Changing a minibinder against a GCN5-related N-acetyltransferase

The binder covers a surface rich in arginine and lysine, formed by a helix, neighboring strands and loops, and the C-terminal tail of a GCN5-related N-acetyltransferase from Alphaproteobacteria.

Target sequence: MDNVQSVLIRPSRDADVEDMLAIYRHYIRRGLDEGVDDSGTPQPDDLRERRKNLRNRRFPHLVATRGGAILGYAYVVLFRKRPAYRFTVKHSIYVHPDHLGRGIGRLLMQELIDACAAAGFRQIIGYIDADNAASLALHQAFDFSIVGRLPAVAYRFGRWSDSVMVQRSLGAGSTAPPVM

Starting sequence of the 71-residue binder: VKIDVNFIDMDDDDDGENDKVTKGSLEDLEGATILQPDLYYDDETGNYILVFWMYDPDGKFSEVYIIIELD

A model of the two together, with the target as the first chain:
Amino acid sequence: MDNVQSVLIRPSRDADVEDMLAIYRHYIRRGLDEGVDDSGTPQPDDLRERRKNLRNRRFPHLVATRGGAILGYAYVVLFRKRPAYRFTVKHSIYVHPDHLGRGIGRLLMQELIDACAAAGFRQIIGYIDADNAASLALHQAFDFSIVGRLPAVAYRFGRWSDSVMVQRSLGAGSTAPPVM
Amino acid sequence: VKIDVNFIDMDDDDDGENDKVTKGSLEDLEGATILQPDLYYDDETGNYILVFWMYDPDGKFSEVYIIIELD
């Protein structure tokens, strides 16, 4: 029995890192040729340090959990490290592949948007593989607009693929200056 | 009381995926312009954290977080 009603979205903890890494490794290896060297892929300590630094700076970093199992995670980083851009974030959302199509991405997205608005961010950006119809539909459902397309920026599954850049406002957006 | 001062360069035109944290001290804040300070309690570690953006007197832009460990 699928118990989606018991899914909790909460801030991540140090103990979640190994499960997050397993999810992340699945996605970064999808469609790569056999034998491609991935010695530069993140290790547990890399994700642990990223999580810790983001939490120390109050950047949202969330997990979806059910009965102790990590079903997905989501976080934001600054879109660009310039003073004028300090209110604009870029998100990453990963759902455990065995739990796709069960509303977990929707739960993560809703809580991430709310947490980013509460943290005082004003714009949120995503990059989506143009072939990922489910993700494009999810972002459209959460009022993201397509703001750009990067043709042929990735090579996966033996072909070049495009990336779609999506964006929406958070909180007051551009209608008021930021709180100083 | 233990104080751990940490700096992130916010003027290197990179994105925030893999920020490098540099250790500092309270003396590095001398003459700085501090923006949007926020103090909060981190229930995972039991520490207080003061976070803000700053310009130093030379105009370098940083994000700073100070971990405050009460004895």

All structures and binding outcomes here are computed, and none is measured. Each mutant is made from and compared with the parent, meaning the best design so far. Changes always refer to the binder.

1. What do the loop changes M10Q and E17D do? Met10 packs on the target's Leu78 and Lys81 and shares a backbone hydrogen bond with Arg82, while Glu17 hydrogen-bonds to its Arg50 and Tyr75. The pair is predicted to destabilize the complex and is dropped. Both new residues only graze the target, and nearby salt bridges to its Lys81 and Arg80 disappear. Glutamine may be too polar or aspartate too short.

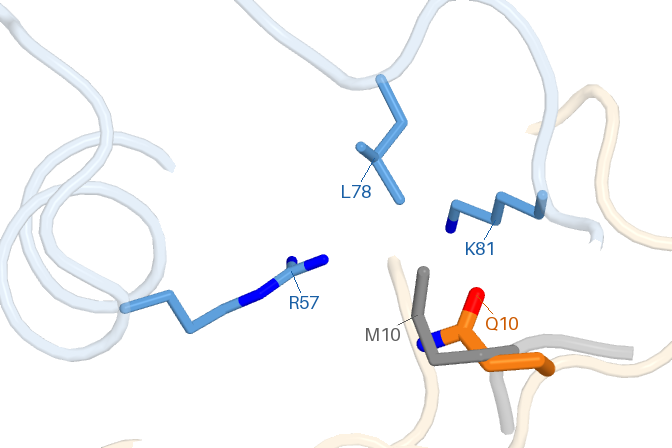
M10Q near the target's Arg57, Leu78 and Lys81, with the old side chain gray, the new one orange and target residues blue. The close-ups each come from a single predicted structure, whose polar contacts are dashed; only those that persist from model to model count as bonds in the text.

2. How does E63H fare, given that Glu63, on the binder's fifth strand, packs and forms a salt bridge with the target's Arg57? It is predicted to stabilize the complex and becomes the parent. His63 hydrogen-bonds to Arg57 and rests against both it and the target's Phe59, while the binder's Val51 also meets Arg57. A ring offering polar and flat contact apparently outweighs the lost charge pair.

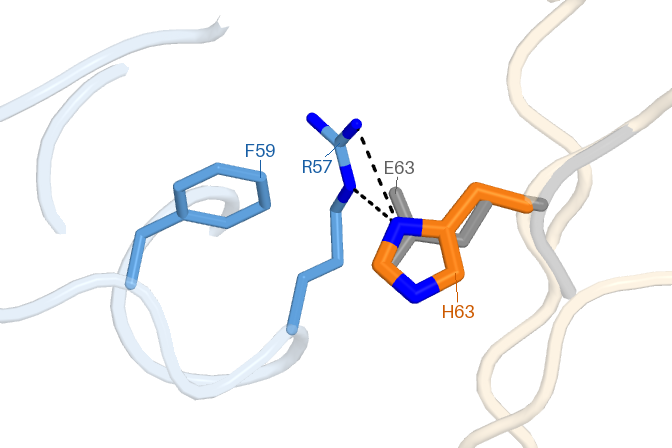
E63H with the target's Arg57 and Phe59.

3. What happens with Y40F, on the third strand, where Tyr40 hydrogen-bonds to the backbone of the target's Arg55 and Asn56 and leans on Arg58? Predicted stability is about the same, so the parent stays. Phe40 lacks the hydroxyl and its bonds but packs on Asn56 and Arg58, suggesting that those bonds add little.

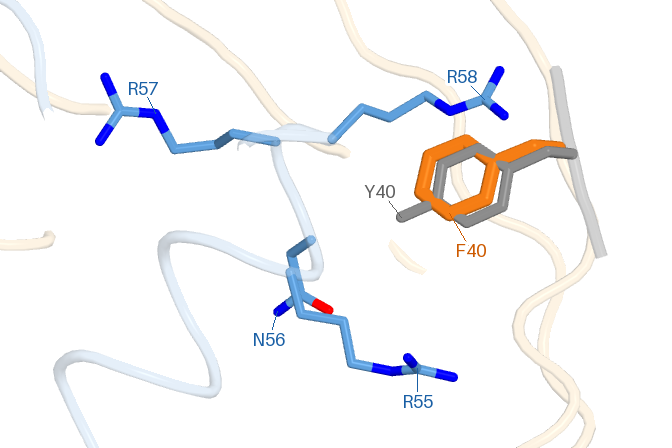
Y40F with the target's Arg55, Asn56, Arg57 and Arg58.

4. What follows from G16D, at a loop glycine whose backbone hydrogen-bonds to that of the target's Leu78? This mutant is predicted to destabilize the complex and is discarded. Asp16 makes no lasting contact, and the binder's Asp14 loses its backbone bond to the target's Lys81. Aspartate probably disfavors the loop shape needed here, even though its charge suits a basic surface.

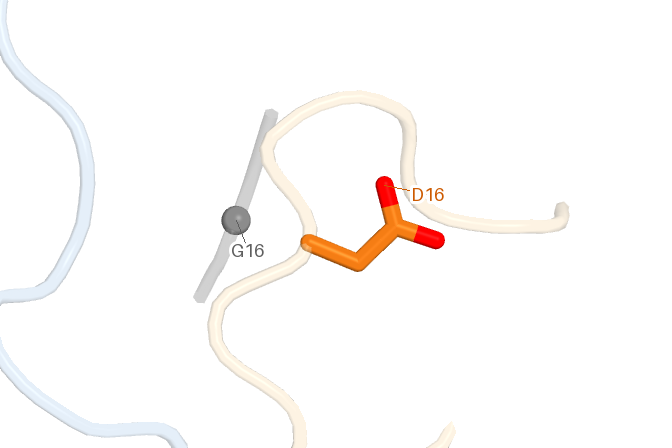
G16D, with the old binder laid onto the new pose and no target residue close enough to be drawn.

5. What do D11H and D14S do to the same loop? In the parent, Asp11 only brushes the target's Lys81, Arg82 and Pro83, and Asp14 shares a backbone bond with Lys81. Together they are predicted to stabilize the complex, and both are carried forward. His11 packs on Pro83, and Ser14 keeps the backbone bond. Added packing or less crowding of negative charge could help, but neither change is tested alone.

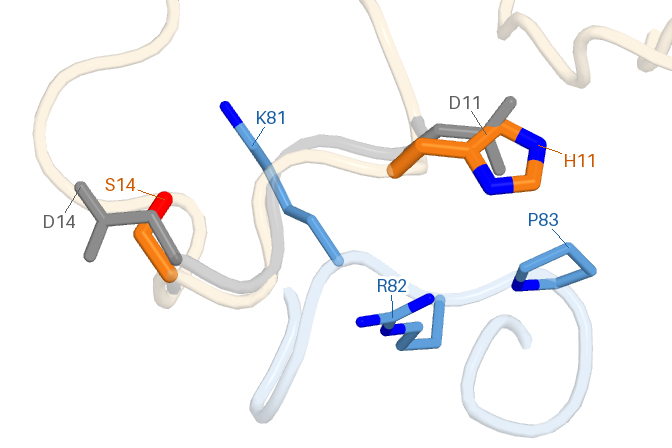
D11H and D14S with the target's Lys81, Arg82 and Pro83.

6. How about H11N with D38T, when His11 packs on the target's Pro83 and Asp38, on the third strand, forms a salt bridge with its Arg58? The predicted stability hardly moves, and the parent is retained. Asn11 makes only glancing contact, and Thr38 packs on Arg58. The binder's Tyr55 now meets Pro83 and its Asp12 gains a backbone bond to Lys81, which may offset the losses.

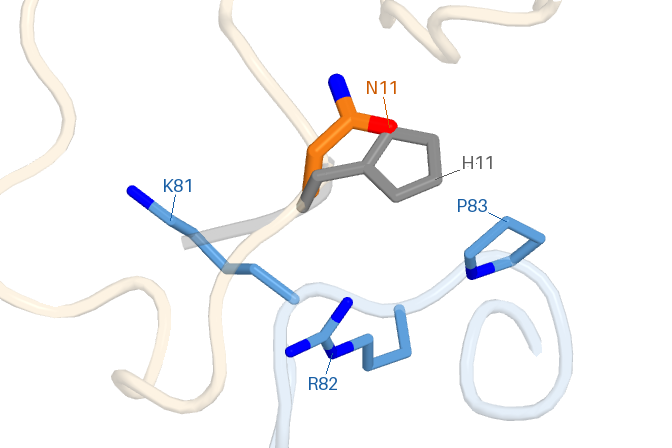
H11N with the target's Lys81, Arg82 and Pro83.

7. What is the effect of S14Q and G16Y, at loop residues that bond backbone to backbone with the target's Lys81 and Leu78, respectively? They are predicted to destabilize the complex, and neither is kept. Both new residues lack steady contact, and the binder's His11 leaves the target's Pro83. The larger side chains may shift the loop out of position, although their separate effects are unknown.

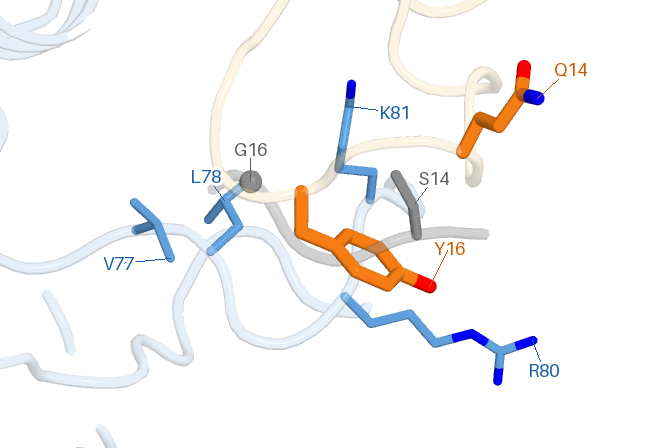
G16Y and S14Q with the target's Val77, Leu78, Arg80 and Lys81.

8. How do I8V and E17L compare with the parent? Ile8, on the first strand, packs on the target's Arg57, and Glu17 forms a salt bridge with its Arg50 and a hydrogen bond with Tyr75. The combination is predicted to destabilize the complex and is set aside. Val8 still meets Arg57, but Leu17 merely packs on Arg50, and the loop loses contacts with the target's Arg80, Lys81 and Arg82. The missing carboxylate is a plausible cause, though valine may contribute.

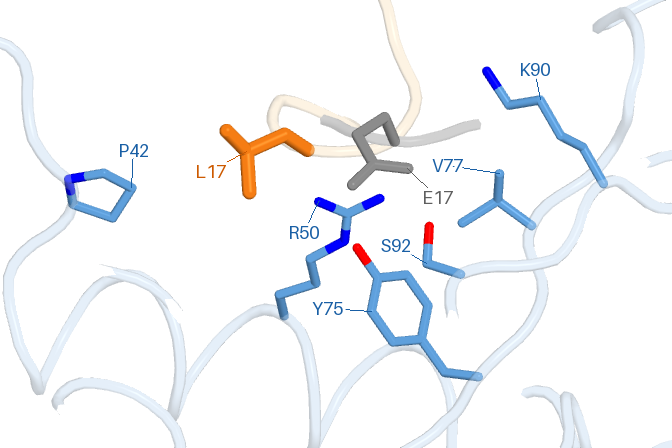
E17L with the target's Pro42, Arg50, Tyr75, Val77, Lys90 and Ser92.

9. What comes of S14A with H63R, where Ser14 shares a backbone bond with the target's Lys81 and His63 packs on and hydrogen-bonds to its Arg57? This mutant is predicted to destabilize the complex severely, so the parent stands. Ala14 scarcely reaches Lys81. Arg63 packs on Arg57 and bonds to its backbone, but brings positive charge to an already positive patch. Repulsion and a loosened loop could both matter.

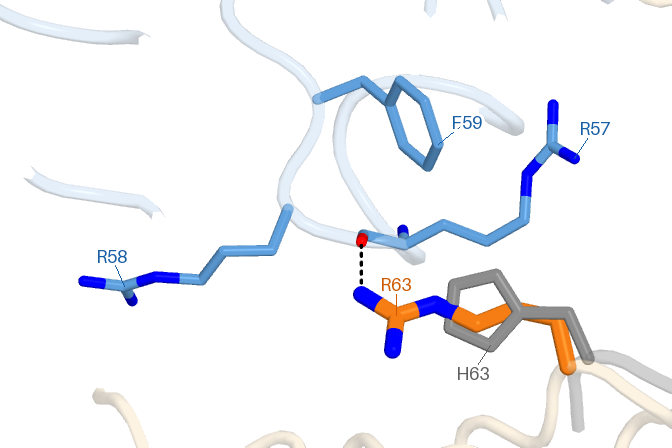
H63R with the target's Arg57, Arg58 and Phe59.

10. What happens when G16Y is paired with V51W? Gly16 has its backbone bond to the target's Leu78, and Val51, on the fourth strand, packs on the target's Arg57 and Arg58. The pair is predicted to destabilize the complex greatly and is rejected. Trp51 touches the same arginines, but Tyr16 makes no stable contact, and the loop loses its Ser14 bond to the target's Lys81 and its Asp15 bridge to Lys90. Loop disruption is a likely factor, and tryptophan's bulk may add to it.

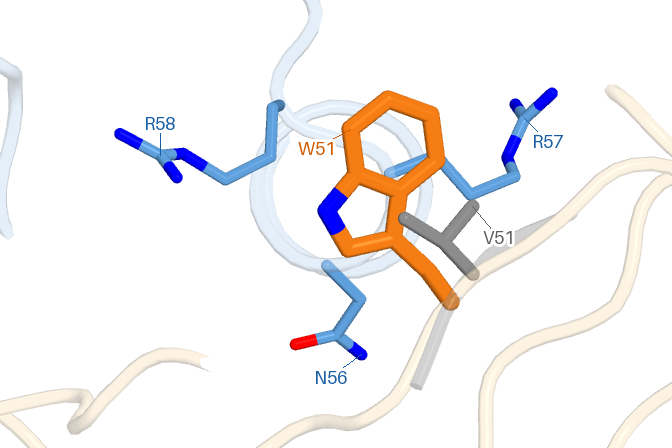
V51W with the target's Asn56, Arg57 and Arg58.

11. And what of D9Q with V51Y, where Asp9, on the first strand, only skims the target's Lys81 and Val51 lies against its Arg57 and Arg58? The complex is predicted to be about as stable as before, and the parent remains. Gln9 stays marginal and Tyr51 packs on both arginines, while the binder's Asp38 loses its bridge to Arg58. There seems to be room for a ring at position 51, with no evident benefit.

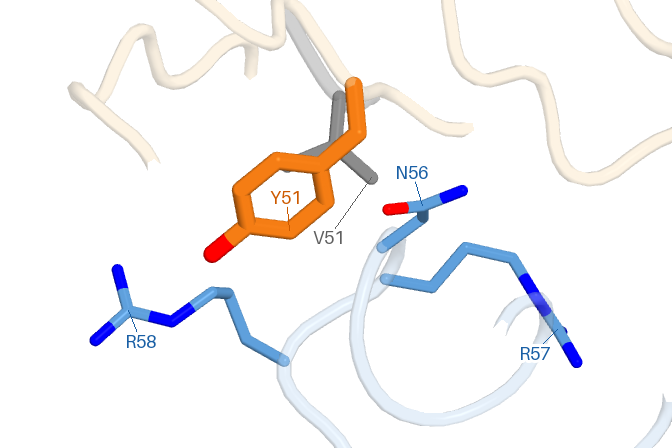
V51Y with the target's Asn56, Arg57 and Arg58.

12. How does the binder respond to Y40G and I49S? Tyr40 bonds to the backbone of the target's Arg55 and Asn56 and packs on Arg58, and Ile49, on the fourth strand, packs on Asn56. Little difference in stability is predicted, and neither change is adopted. Gly40 hardly meets Arg58, but Ser49 and the backbone of the binder's Asp38 hydrogen-bond to that arginine. These polar contacts may make up for the lost packing.

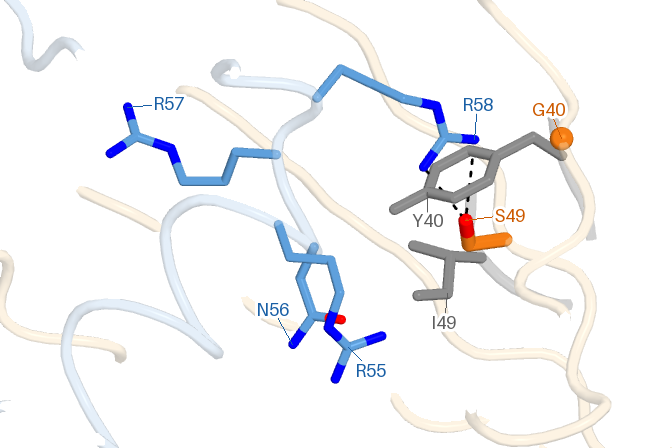
Y40G and I49S with the target's Arg55, Asn56, Arg57 and Arg58.

13. What does Y40F do in the current parent, where Tyr40 still bonds to the backbone of the target's Arg55 and Asn56? Again it is predicted to leave stability essentially unchanged, and it is not kept. Phe40 packs on the target's Asn56 and Arg58, and the binder's Asp43 gains a salt bridge to Arg55. The hydroxyl appears dispensable in both backgrounds.

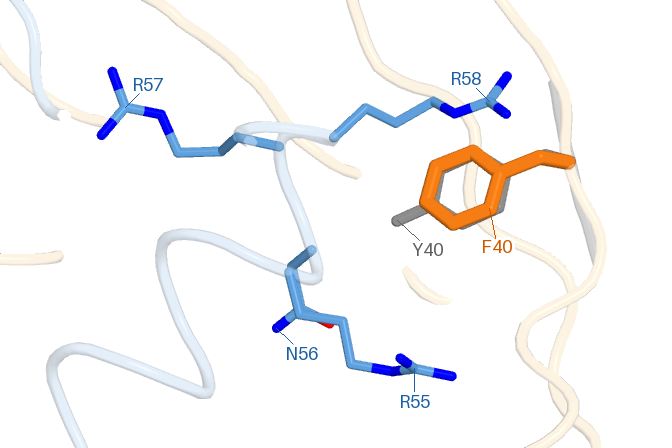
Y40F beside the target's Arg55, Asn56, Arg57 and Arg58.

14. What if G16P accompanies Y40F, altering both the glycine bonded to the target's Leu78 and the tyrosine bonded to its Arg55 and Asn56? Predicted stability is level with that of the parent, which stays. Phe40 packs as before, and Pro16 rests on the target's Val77 and Leu78, although the loop gives up contacts with Arg80, Lys81 and Arg82. Unlike aspartate or tyrosine here, proline keeps touching Leu78, which may explain why it is tolerated.

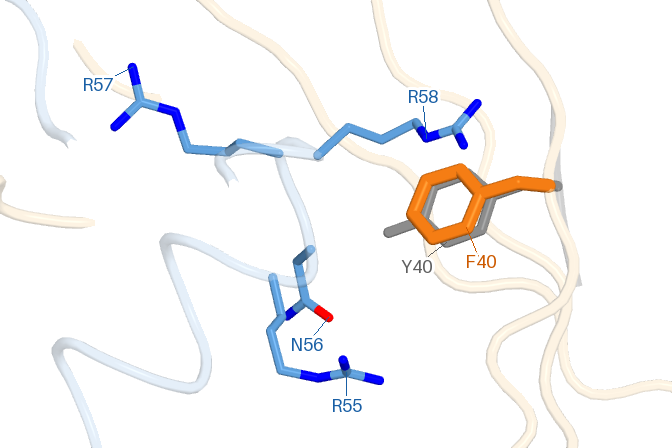
Y40F with the target's Arg55, Asn56, Arg57 and Arg58.

15. What do F61Y and H63E do on the fifth strand, where Phe61 packs on the target's Pro83 and Arg86 and His63 engages its Arg57? They are predicted to destabilize the complex and go no further. Tyr61 trades Arg86 for packing on the target's Arg82 and a bond to the Lys81 backbone, and Glu63 restores the salt bridge to Arg57. The result fits the earlier preference for histidine at 63, though tyrosine may share responsibility.

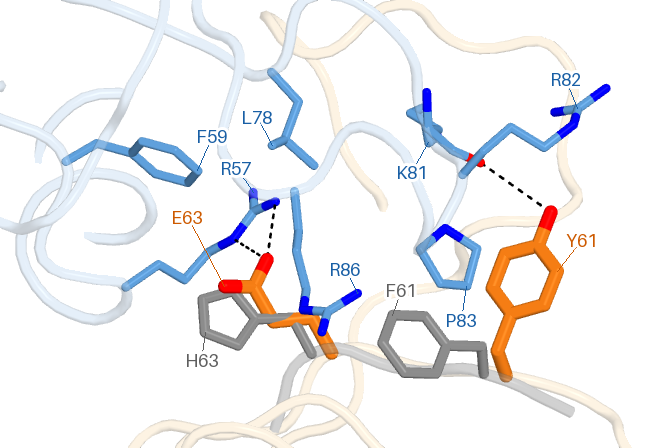
F61Y and H63E with the target's Arg57, Phe59, Leu78, Lys81, Arg82, Pro83 and Arg86.

16. How do Q36T and Y65W fare? Gln36, in a loop, packs on the target's Phe87, Val179 and Met180 and bonds to the Val179 backbone. Tyr65, on the fifth strand, hydrogen-bonds to the target's Asn53 and packs on Asn56 and Arg57. The mutant is predicted to stabilize the complex and becomes the parent. Thr36 retains only the packing on Val179 and Met180, while Trp65 lies across Asn53, Asn56 and Arg57. The broader ring may cover this helix better, but the gain belongs to the pair.

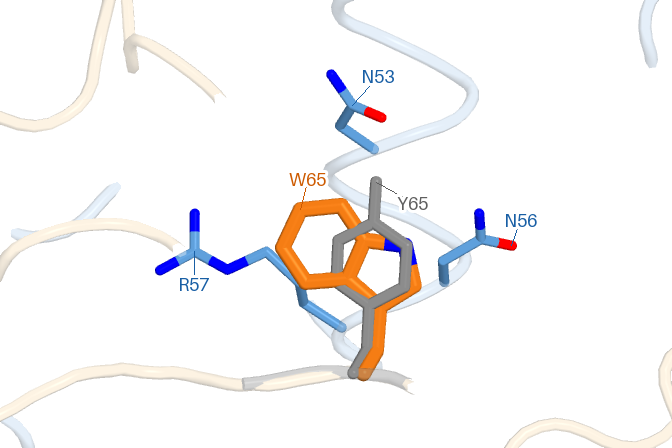
Y65W with the target's Asn53, Asn56 and Arg57.

17. What results from the loop changes S14V and D19N, when Ser14 shares a backbone bond with the target's Lys81 and Asp19 forms salt bridges to its Arg57 and Lys81? They are predicted to destabilize the complex, so the parent is kept. Val14 barely reaches the target, and Asn19 hydrogen-bonds to and packs on Lys81 without either bridge. The binder's Asp15 also loses its bridge to the target's Lys90. Lost charge, a branched side chain in the loop, or both may be responsible.

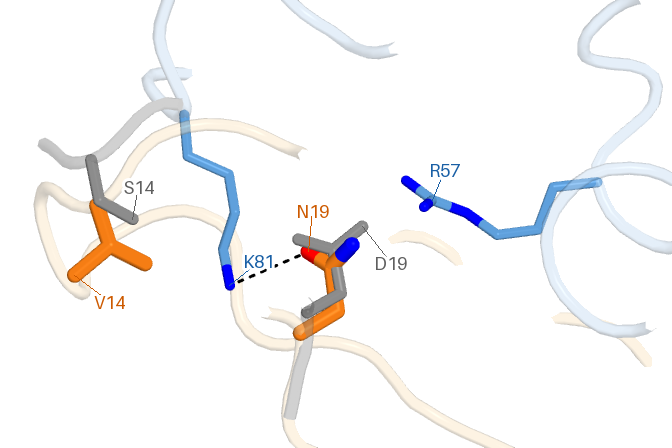
D19N and S14V with the target's Arg57 and Lys81.

The best design is mutant 16, which carries D11H, D14S, Q36T, E63H and Y65W. It is predicted to form a far more stable complex than the starting binder, with a confidently modelled interface.

Final sequence: VKIDVNFIDMHDDSDGENDKVTKGSLEDLEGATILTPDLYYDDETGNYILVFWMYDPDGKFSHVWIIIELD

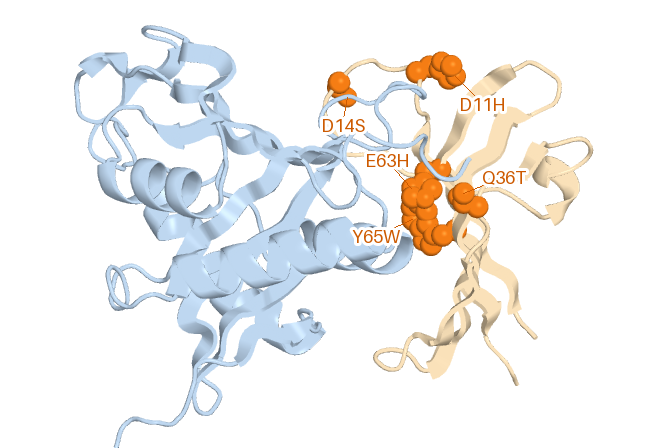
The whole final complex, with the target pale blue, the binder pale orange and side chains that differ from the start as orange spheres.

The predictions favor an acidic binder loop held close to the target's Leu78 through Arg82. Met10 supplies packing, Asp12, Asp13, Asp15 and Asp19 pair with target arginines and lysines, and Glu17 reaches the target's Tyr75. Binder position 16 suits glycine and tolerates proline. Serine or aspartate at 14 can keep the backbone bond to the target's Lys81, whereas glutamine, alanine and valine appear only in paired changes predicted to weaken binding.

On the binder's strands, the predictions favor rings against the target's Arg57 and its neighbors: histidine at 63, the only gain isolated by a single change, and tryptophan at 65, alongside Thr36. The binder's Trp53 and Phe61 pack on the target's Arg86, while positions 38, 40, 49 and 51 allow some variety. The models argue against aspartate or tyrosine at 16 and, less certainly because those changes come in pairs, against arginine at 63, shortening or neutralizing Glu17, and removing the charge of Asp19.